The target is the flagellar transcriptional regulator FtcR from Hyphomicrobiales, possibly just one domain of it.

Target sequence: REGSEPEIDGEPLPLPRRERRILEYLASNRGRRVTKTQVFNAIYGIFDEEVEENVVESHISKLRKKLREKLGHDPIDSKRFLGYRLVF

Starting nanobody, numbered sequentially rather than by an antibody scheme: QVQLQESGGGLVQAGGSLRLSCAASGHLSSFFEVGWFRQAPGKEREFVGAITVKGGSTSYADSVKDRFTISRDNAKNTVYLEMNNLKPEDTAVYYCAALRGISLHIPRPERWDYWGQGTQVTVSS

In silico complex, binder last:
Amino acid sequence: REGSEPEIDGEPLPLPRRERRILEYLASNRGRRVTKTQVFNAIYGIFDEEVEENVVESHISKLRKKLREKLGHDPIDSKRFLGYRLVF
Amino acid sequence: QVQLQESGGGLVQAGGSLRLSCAASGHLSSFFEVGWFRQAPGKEREFVGAITVKGGSTSYADSVKDRFTISRDNAKNTVYLEMNNLKPEDTAVYYCAALRGISLHIPRPERWDYWGQGTQVTVSS
């Protein structure tokens, strides 16, 4: 499962590594709102010290686009300053 | 292959409580999510709730929210459905189900990979 493309509803969805890890994090916490900082900490380790937290926003934007194309709607709910939540 | 076994069903009076168990034949960590569905006579199988194995996040159908609680014990490879304040409309066969991967349509039964055989819950008025 790790190192392979994620399956969404039984079908592959090819995603860059950071987008895949974000989707996995949001899905594991489905229904709960997680902050940008929490997403950043889940995705980047101590050896990624050059990376600013705001890159999460760029990864999320790209992920939303791909999910919208696959699903016909955007399943990521965002509240400004409060974070992200994967919804049904 | 992977098997799910429900237990704990039975007859209970309205207002009562019941706890269902779903035991997996393998490790729960092989699943992304485990859930509960129910089917009343003449109706389609409907989503009750689910729990993510790694994160422990729970989701519930509106009809059971605040009355039902899902938990898991990864060491025992078991997921529980604790049902409180039961009503006659909760009468159904309850099924445990599991997902190998992520689903963005978890209330839809056809998206779930593995199913138990079901356990009957009957709530008398």
């Amino acid at each position: 499962r790790e190192g392979s493309e994620p399956e969404i509803d039984g079908e592959p969805l090819p995603l860059p590594r950071r987008e895949r890890r974000i989707l996995e994090y949001l899905a594991s916490n489905r229904g709960r709102r997680v902050t940008k900082t929490q997403v950043f900490n889940a995705i980047y380790g101590i050896f990624d010290e050059e990376v600013e937290e705001n890159v999460v926003e760029s990864h999320i934007s790209k992920l939303r686009k791909k999910l919208r194309e696959k699903l016909g709607h955007d399943p990521i709910d965002s509240k400004r300053f409060l974070g992200y939540r994967l919804v049904f | 292959q992977v098997q799910l076994q429900e237990s704990g069903g039975g007859l209970v009076q309205a207002g009562g409580s019941l706890r269902l168990s779903c035991a997996a034949s393998g490790h729960l960590s092989s699943f992304f999510e485990v859930g509960w569905f129910r089917q009343a006579p003449g109706k389609e199988r409907e989503f009750v709730g689910a729990i993510t194995v790694k994160g422990g996040s729970t989701s519930y159908a509106d009809s059971v929210k605040d009355r039902f609680t899902i938990s898991r014990d990864n060491a025992k490879n078991t997921v529980y459905l604790e049902m409180n304040n039961l009503k006659p409309e909760d009468t159904a066969v309850y099924y445990c189900a599991a997902l190998r991967g992520i689903s963005l349509h978890i209330p839809r039964p056809e998206r779930w990979d593995y199913w138990g055989q079901g356990t009957q819950v009957t709530v008398s008025s």

All structures and effects described here come from computation, not from experiment.

## Variant 1: R111Y

If the nanobody carried R111Y, would binding to the target suffer?

Prediction: Yes, binding would suffer badly.

In the starting design, R111 in CDR3 rests against the target's D9, a natural pairing of positive and negative side chains. With tyrosine, the model finds no convincing way to dock the nanobody. The lost charge or the rigid ring may be responsible, but there are no reliable new contacts to check. The starting design remains the current lead.

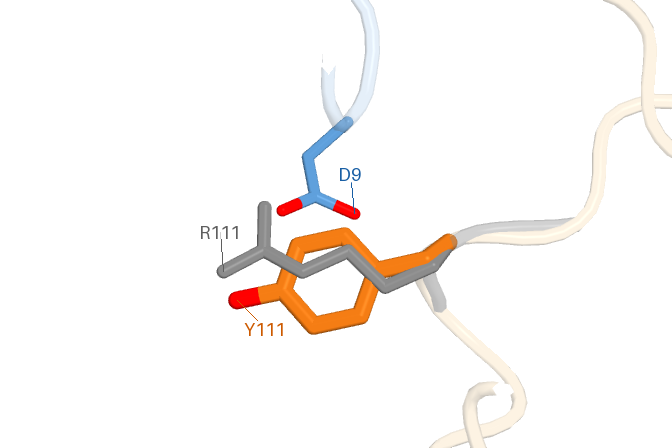
R111Y overlaid on the starting pose near D9, with the old side chain in gray, the new one in orange and target residues in blue. Throughout, dashed lines are the polar contacts of just the one model drawn; only those that persist from model to model count as bonds in the text.

## Variant 2: S103T

Is S103T likely to be harmful to binding?

Prediction: No, it is likely neutral.

S103 in CDR3 hydrogen bonds to the target's D9 and, through its backbone, to R30. Threonine keeps a hydroxyl and adds a methyl group, yet only grazes the target's E7, D9 and F88. The neighboring binder residues I102 and L104 also lose their backbone hydrogen bonds to D9. The contacts don't explain why these losses cost so little. The mutation is not kept.

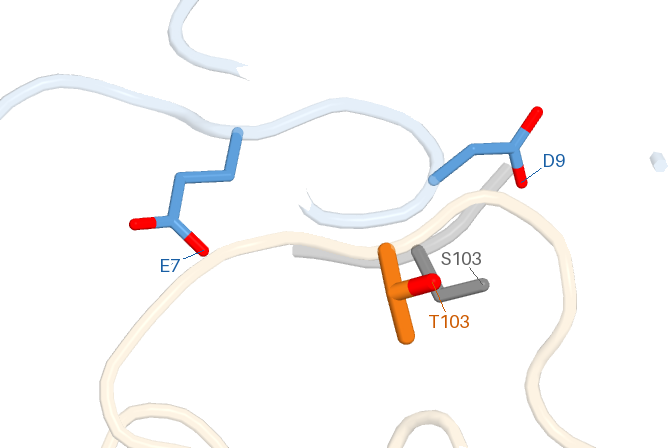
S103T beside the target's E7 and D9.

## Variant 3: T58E + R100S

True or false: relative to the current lead, T58E + R100S would favor binding.

Prediction: False; binding would be essentially unaffected.

Position 58 in CDR2 has no lasting contact with the target as either threonine or glutamate. R100 in CDR3 only brushes the target's R1 and E7, and serine lets go of them. Elsewhere, the binder's G55 gains a backbone hydrogen bond to the target's S28. Both mutated positions are peripheral, which probably explains why shifting their charge matters so little. Neither mutation is retained.

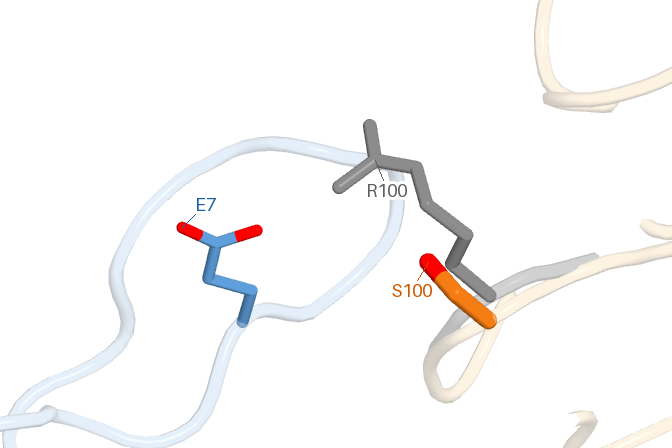
R100S near the target's E7.

## Variant 4: T52Q

I'm worried T52Q might wreck binding. Should I be?

Prediction: Yes, binding is expected to worsen sharply.

T52 in CDR2 sits against the target's S28, near the end of a helix, and hydrogen bonds to its backbone. Glutamine can form hydrogen bonds too, but its polar group lies farther out on a longer chain. The variant yields no trustworthy complex, suggesting that this spot needs a short side chain. T52 stays.

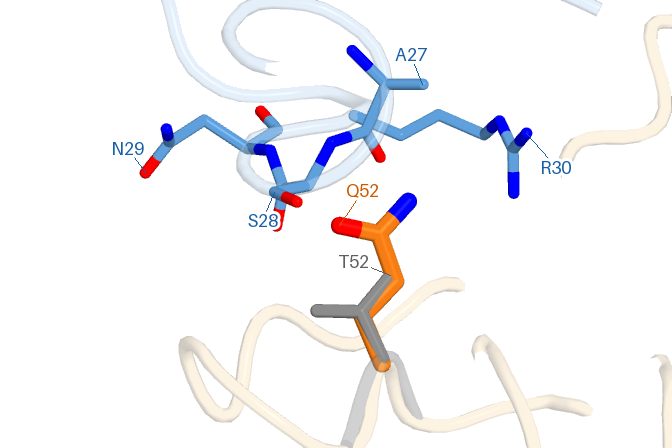
T52Q overlaid on the earlier pose, with the target's A27, S28, N29 and R30.

## Variant 5: S57L + I102L

Would binding suffer if S57L + I102L were introduced?

Prediction: Yes, it would suffer a great deal.

S57 in CDR2 hydrogen bonds to the backbone of the target's S28 and leans on N29. I102 in CDR3 nestles among the target's I8, L23, E24 and A27, pairing its backbone with that of D9. Leucine removes the hydroxyl at 57 and moves the side-chain branch at 102. No dependable pose emerges, and either mutation could be the cause. Both are dropped.

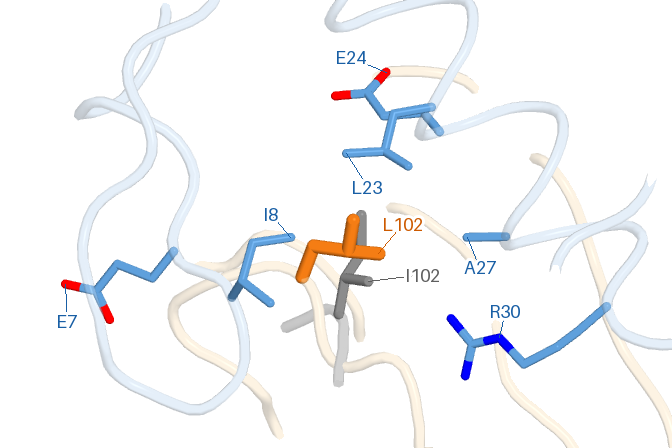
I102L among the target's E7, I8, L23, E24, A27 and R30.

## Variant 6: F32Y + P107N

Is F32Y + P107N likely to harm binding?

Prediction: No, the pair is likely neutral.

F32 in CDR1 lies against the target's A27 and S28, whereas tyrosine makes only glancing contact with E24. In CDR3, P107 has no consistent partner, but asparagine reaches the target's F88. The binder's S57 also picks up contact with the target's R32. Gains and losses may cancel, or none may matter much. The starting design is still the current lead.

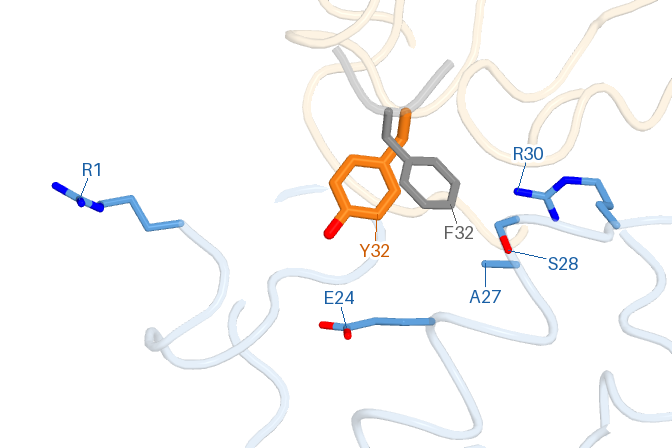
F32Y with the target's R1, E24, A27, S28 and R30.

## Variant 7: G55E

True or false: G55E would favor binding compared with the current lead.

Prediction: True; binding would improve.

G55 in CDR2 has no side chain and offers only a backbone hydrogen bond to the target's R32. Glutamate preserves that bond and lays its side chain against the target's S28 and N29. The extra packing seems to outweigh the loss of the hydrogen bond between the binder's S57 and the target's S28. A negative charge may also suit this arginine-bearing stretch, though no salt bridge appears. G55E is carried forward in the new lead.

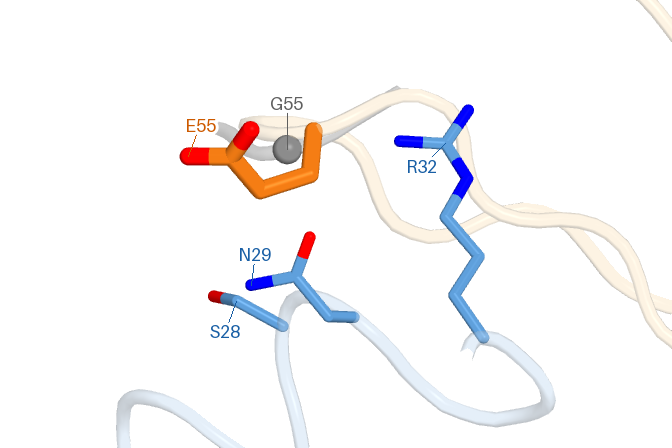
G55E next to the target's S28, N29 and R32.

## Variant 8: G56T + S59Y

Should I worry that G56T + S59Y might wreck binding?

Prediction: No, it should enhance binding considerably.

Both positions are in CDR2. In the current lead, G56 makes a backbone hydrogen bond to the target's R32, while threonine has no persistent contact. S59 touches only the target's F88, but tyrosine spreads across R30, G31 and F88. The binder's R111 meanwhile comes away from the target's D9.

An aromatic ring is well suited to covering an arginine, an exposed glycine and another ring. That makes Y59 the more plausible source of the gain, although this variant cannot separate the two mutations. Both join G55E in the current lead.

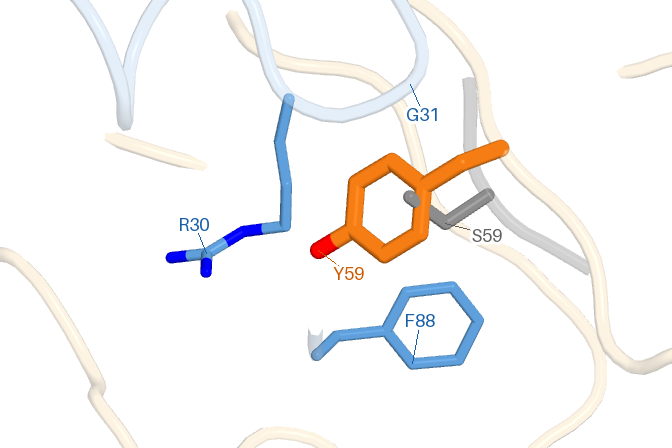
S59Y with the target's R30, G31 and F88.

## Variant 9: T58N + R100K

If T58N + R100K were added, would binding suffer?

Prediction: No, it would hold steady.

The binder's T58 now skims the target's R30 and G31, and asparagine does the same. R100 has a faint contact with the target's P6, which lysine lacks. These conservative swaps at the rim of the interface seem to have little to disturb, and the lead is unchanged.

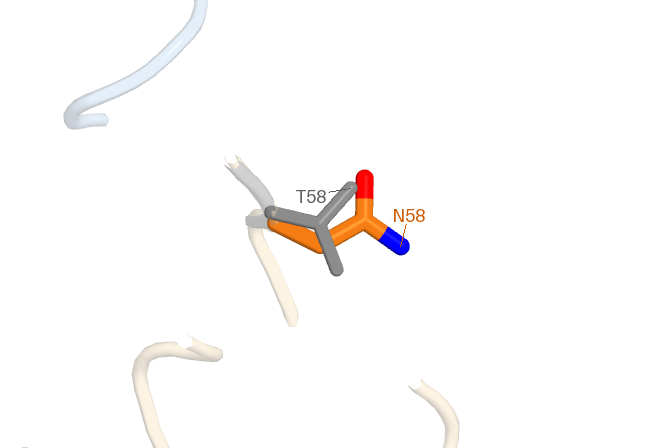
T58N, with no target residue near enough to be shown.

## Variant 10: Y59Q

Is Y59Q likely to be harmful to binding?

Prediction: Yes, it is likely very harmful.

Where the binder's tyrosine covers the target's R30, G31 and F88, glutamine holds on to R30 alone. The binder's S57 also loses its hydrogen bond to the backbone of the target's N29, and R111's return to the target's D9 does not compensate. This single mutation shows that position 59 matters in the model, probably because a flexible amide cannot replace the ring's broad, flat surface. Y59 stays.

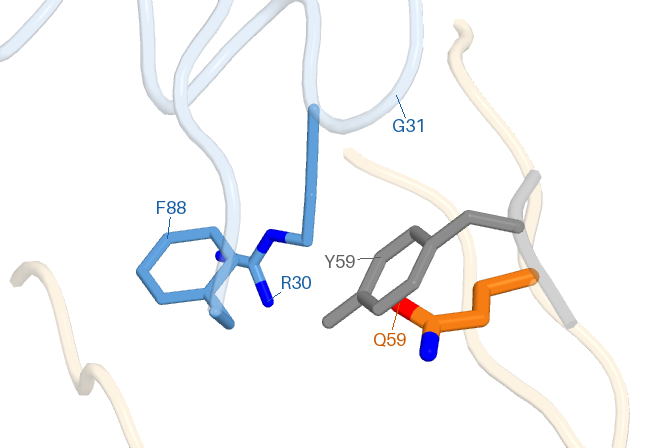
Y59Q beside the target's R30, G31 and F88.

## Variant 11: R100S

True or false: relative to the current lead, R100S by itself would favor binding.

Prediction: False; binding would stay about the same.

Shortening this CDR3 arginine to serine removes only a fleeting contact with the target's P6. Together with variants 3 and 9, this suggests that neither length nor positive charge is needed at position 100. The mutation is not adopted.

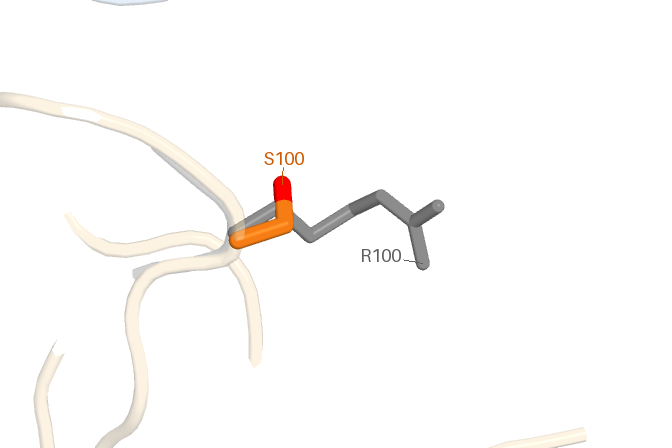
R100S, with no target residue within drawing range.

## Variant 12: E55D + T58V

I'm concerned that E55D + T58V might ruin binding. Should I be?

Prediction: Yes, binding is expected to get much worse.

The binder's E55 lies along the target's S28 and N29 and keeps a backbone hydrogen bond to R32, while T58 only skirts R30 and G31. With aspartate and valine, the model cannot place the nanobody reliably.

Position 58 has tolerated glutamate and asparagine, so suspicion falls on aspartate, which brings the charge closer to the backbone and offers less surface for packing. Still, valine is the first hydrophobic residue tried at 58 and cannot be cleared. Neither mutation is kept.

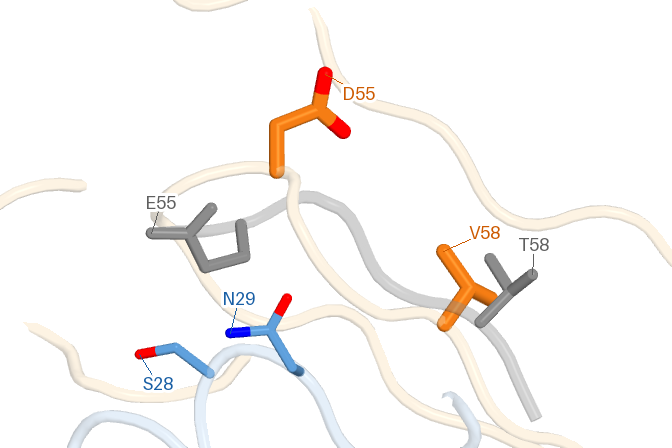
E55D + T58V near the target's S28 and N29.

## Variant 13: F32R + S57F

With F32R + S57F, would binding to the target suffer?

Prediction: Yes, it would suffer severely.

In the current lead, the binder's F32 rests on the target's P6, A27 and S28, while arginine just brushes P6 and E24. S57 touches the target's N29 and hydrogen bonds to the backbone of N29 and R30. Phenylalanine contacts N29 and R32 but has no hydroxyl for those bonds.

The binder's E55 also slips off the target's N29. New packing by E33 and T52 on the target's R30, and by R111 on its D9, does not make up the difference. Either mutation could drive the decline, and both are discarded.

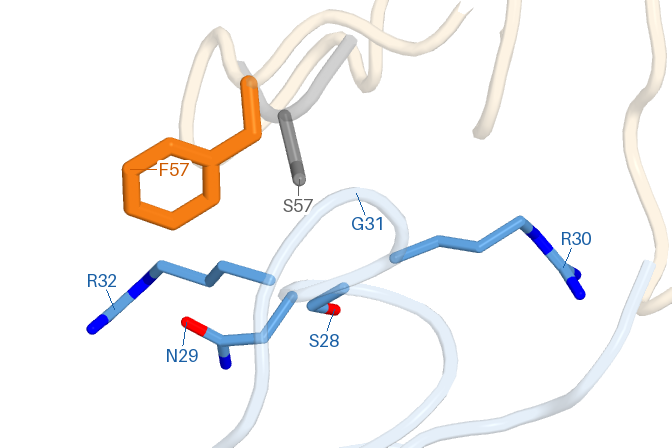
S57F with the target's S28, N29, R30, G31 and R32.

## Variant 14: S57N + S103Y

Is S57N + S103Y likely to hurt binding?

Prediction: Yes, likely by a wide margin.

Asparagine at 57 preserves the hydrogen bonds to the backbone of the target's N29 and R30 and adds contact with R32. Tyrosine at 103 retains the backbone bond to the target's R30. Nearby, however, the binder's I102 and L104 lose their backbone bonds to the target's D9, and Y59 leaves G31. Y59 does gain a hydrogen bond to R30, and R111 contacts D9 and bonds to its backbone.

A bulky tyrosine may displace CDR3, but S103T lost the same D9 bonds with little effect, so the contacts don't fully explain the drop. The lead stays as it is.

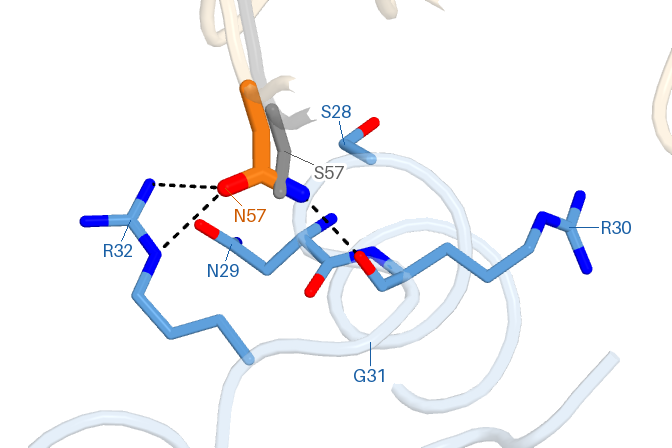
S57N alongside the target's stretch from S28 to R32.

## Variant 15: T56Y + S57Y

True or false: T56Y + S57Y would favor binding over the current lead.

Prediction: False; it would strongly disfavor binding.

Position 56 stays clear of the target with either side chain. Tyrosine at 57 packs against the target's N29, R30 and R32 but gives up serine's hydrogen bonds to the backbone. The binder's Y59 loses the target's G31 and F88, and framework residue F47 loses F88 too.

New contacts appear, with E55 touching the target's Y25 and R100 forming a salt bridge to its E7, but they do not rescue the variant. The added bulk may pry CDR2 out of place, though neither tyrosine is tested alone. Both are left out.

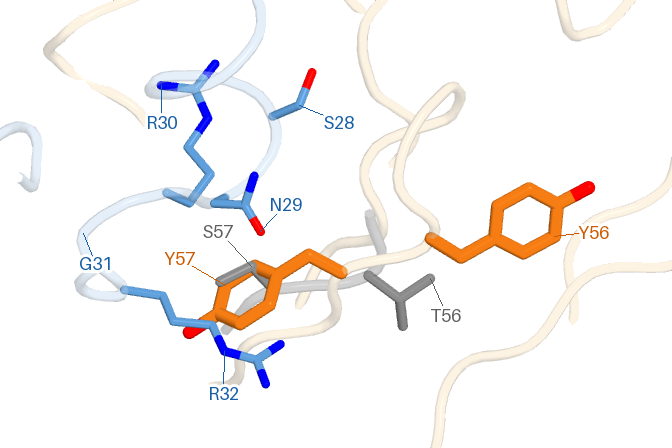
S57Y and T56Y near the target's residues S28 through R32.

## Variant 16: T52R

Should I be worried about T52R wrecking binding?

Prediction: Yes, binding is expected to deteriorate greatly.

Arginine replaces the compact CDR2 threonine that touches the target's S28 and hydrogen bonds to its backbone. As with glutamine, no credible docked structure results. Both outcomes suggest that there is little room for a long side chain here. T52 is retained.

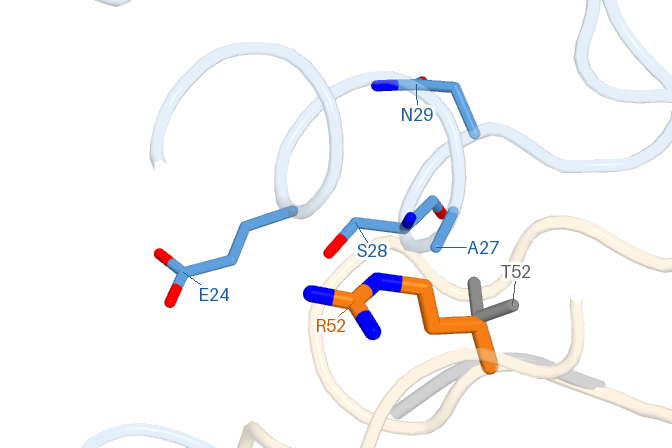
T52R overlaid on the earlier pose, with the target's E24, A27, S28 and N29.

## What this target wants

The best design is variant 8, which carries G55E + G56T + S59Y. It is predicted to bind far better than the starting nanobody, with moderate confidence in the modelled interface.

Final sequence: QVQLQESGGGLVQAGGSLRLSCAASGHLSSFFEVGWFRQAPGKEREFVGAITVKETSTYYADSVKDRFTISRDNAKNTVYLEMNNLKPEDTAVYYCAALRGISLHIPRPERWDYWGQGTQVTVSS

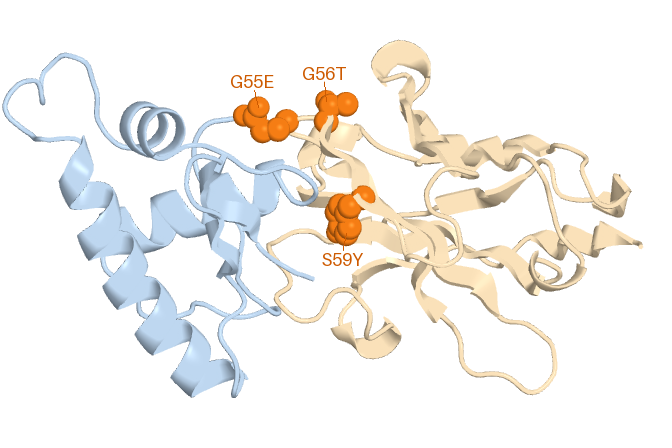
The final complex, with the target in pale blue, the binder in pale orange and the side chains that differ from the start as orange spheres.

The predictions favor a CDR2 that fits closely around the target's S28 to R32. That means a short, hydrogen-bonding threonine at 52, a glutamate at 55 to pack against the target's S28 and N29, and an aromatic tyrosine at 59 to cover its R30, G31 and F88. Serine looks safest at 57, where it bonds to the target's backbone, although every replacement came with a second mutation.

The rest of the modelled interface is largely hydrophobic. In CDR3, I102 and L104 settle around the target's I8, reaching L23 and L71 respectively, and their backbones bond to D9. The binder's I106, P107 and F47 gather at the target's F88, while F32 covers its P6, A27 and S28. Most of these roles rest on the structure rather than on isolated mutations.

Binder position 100 appears forgiving, as does 58 with polar residues, but neither offers a gain. The predictions argue against long side chains at 52, glutamine at 59 and tyrosine at 111. With less certainty, because they come from paired mutations, they also discourage aspartate at 55, bulky residues at 57 or 103, arginine at 32 and leucine at 102.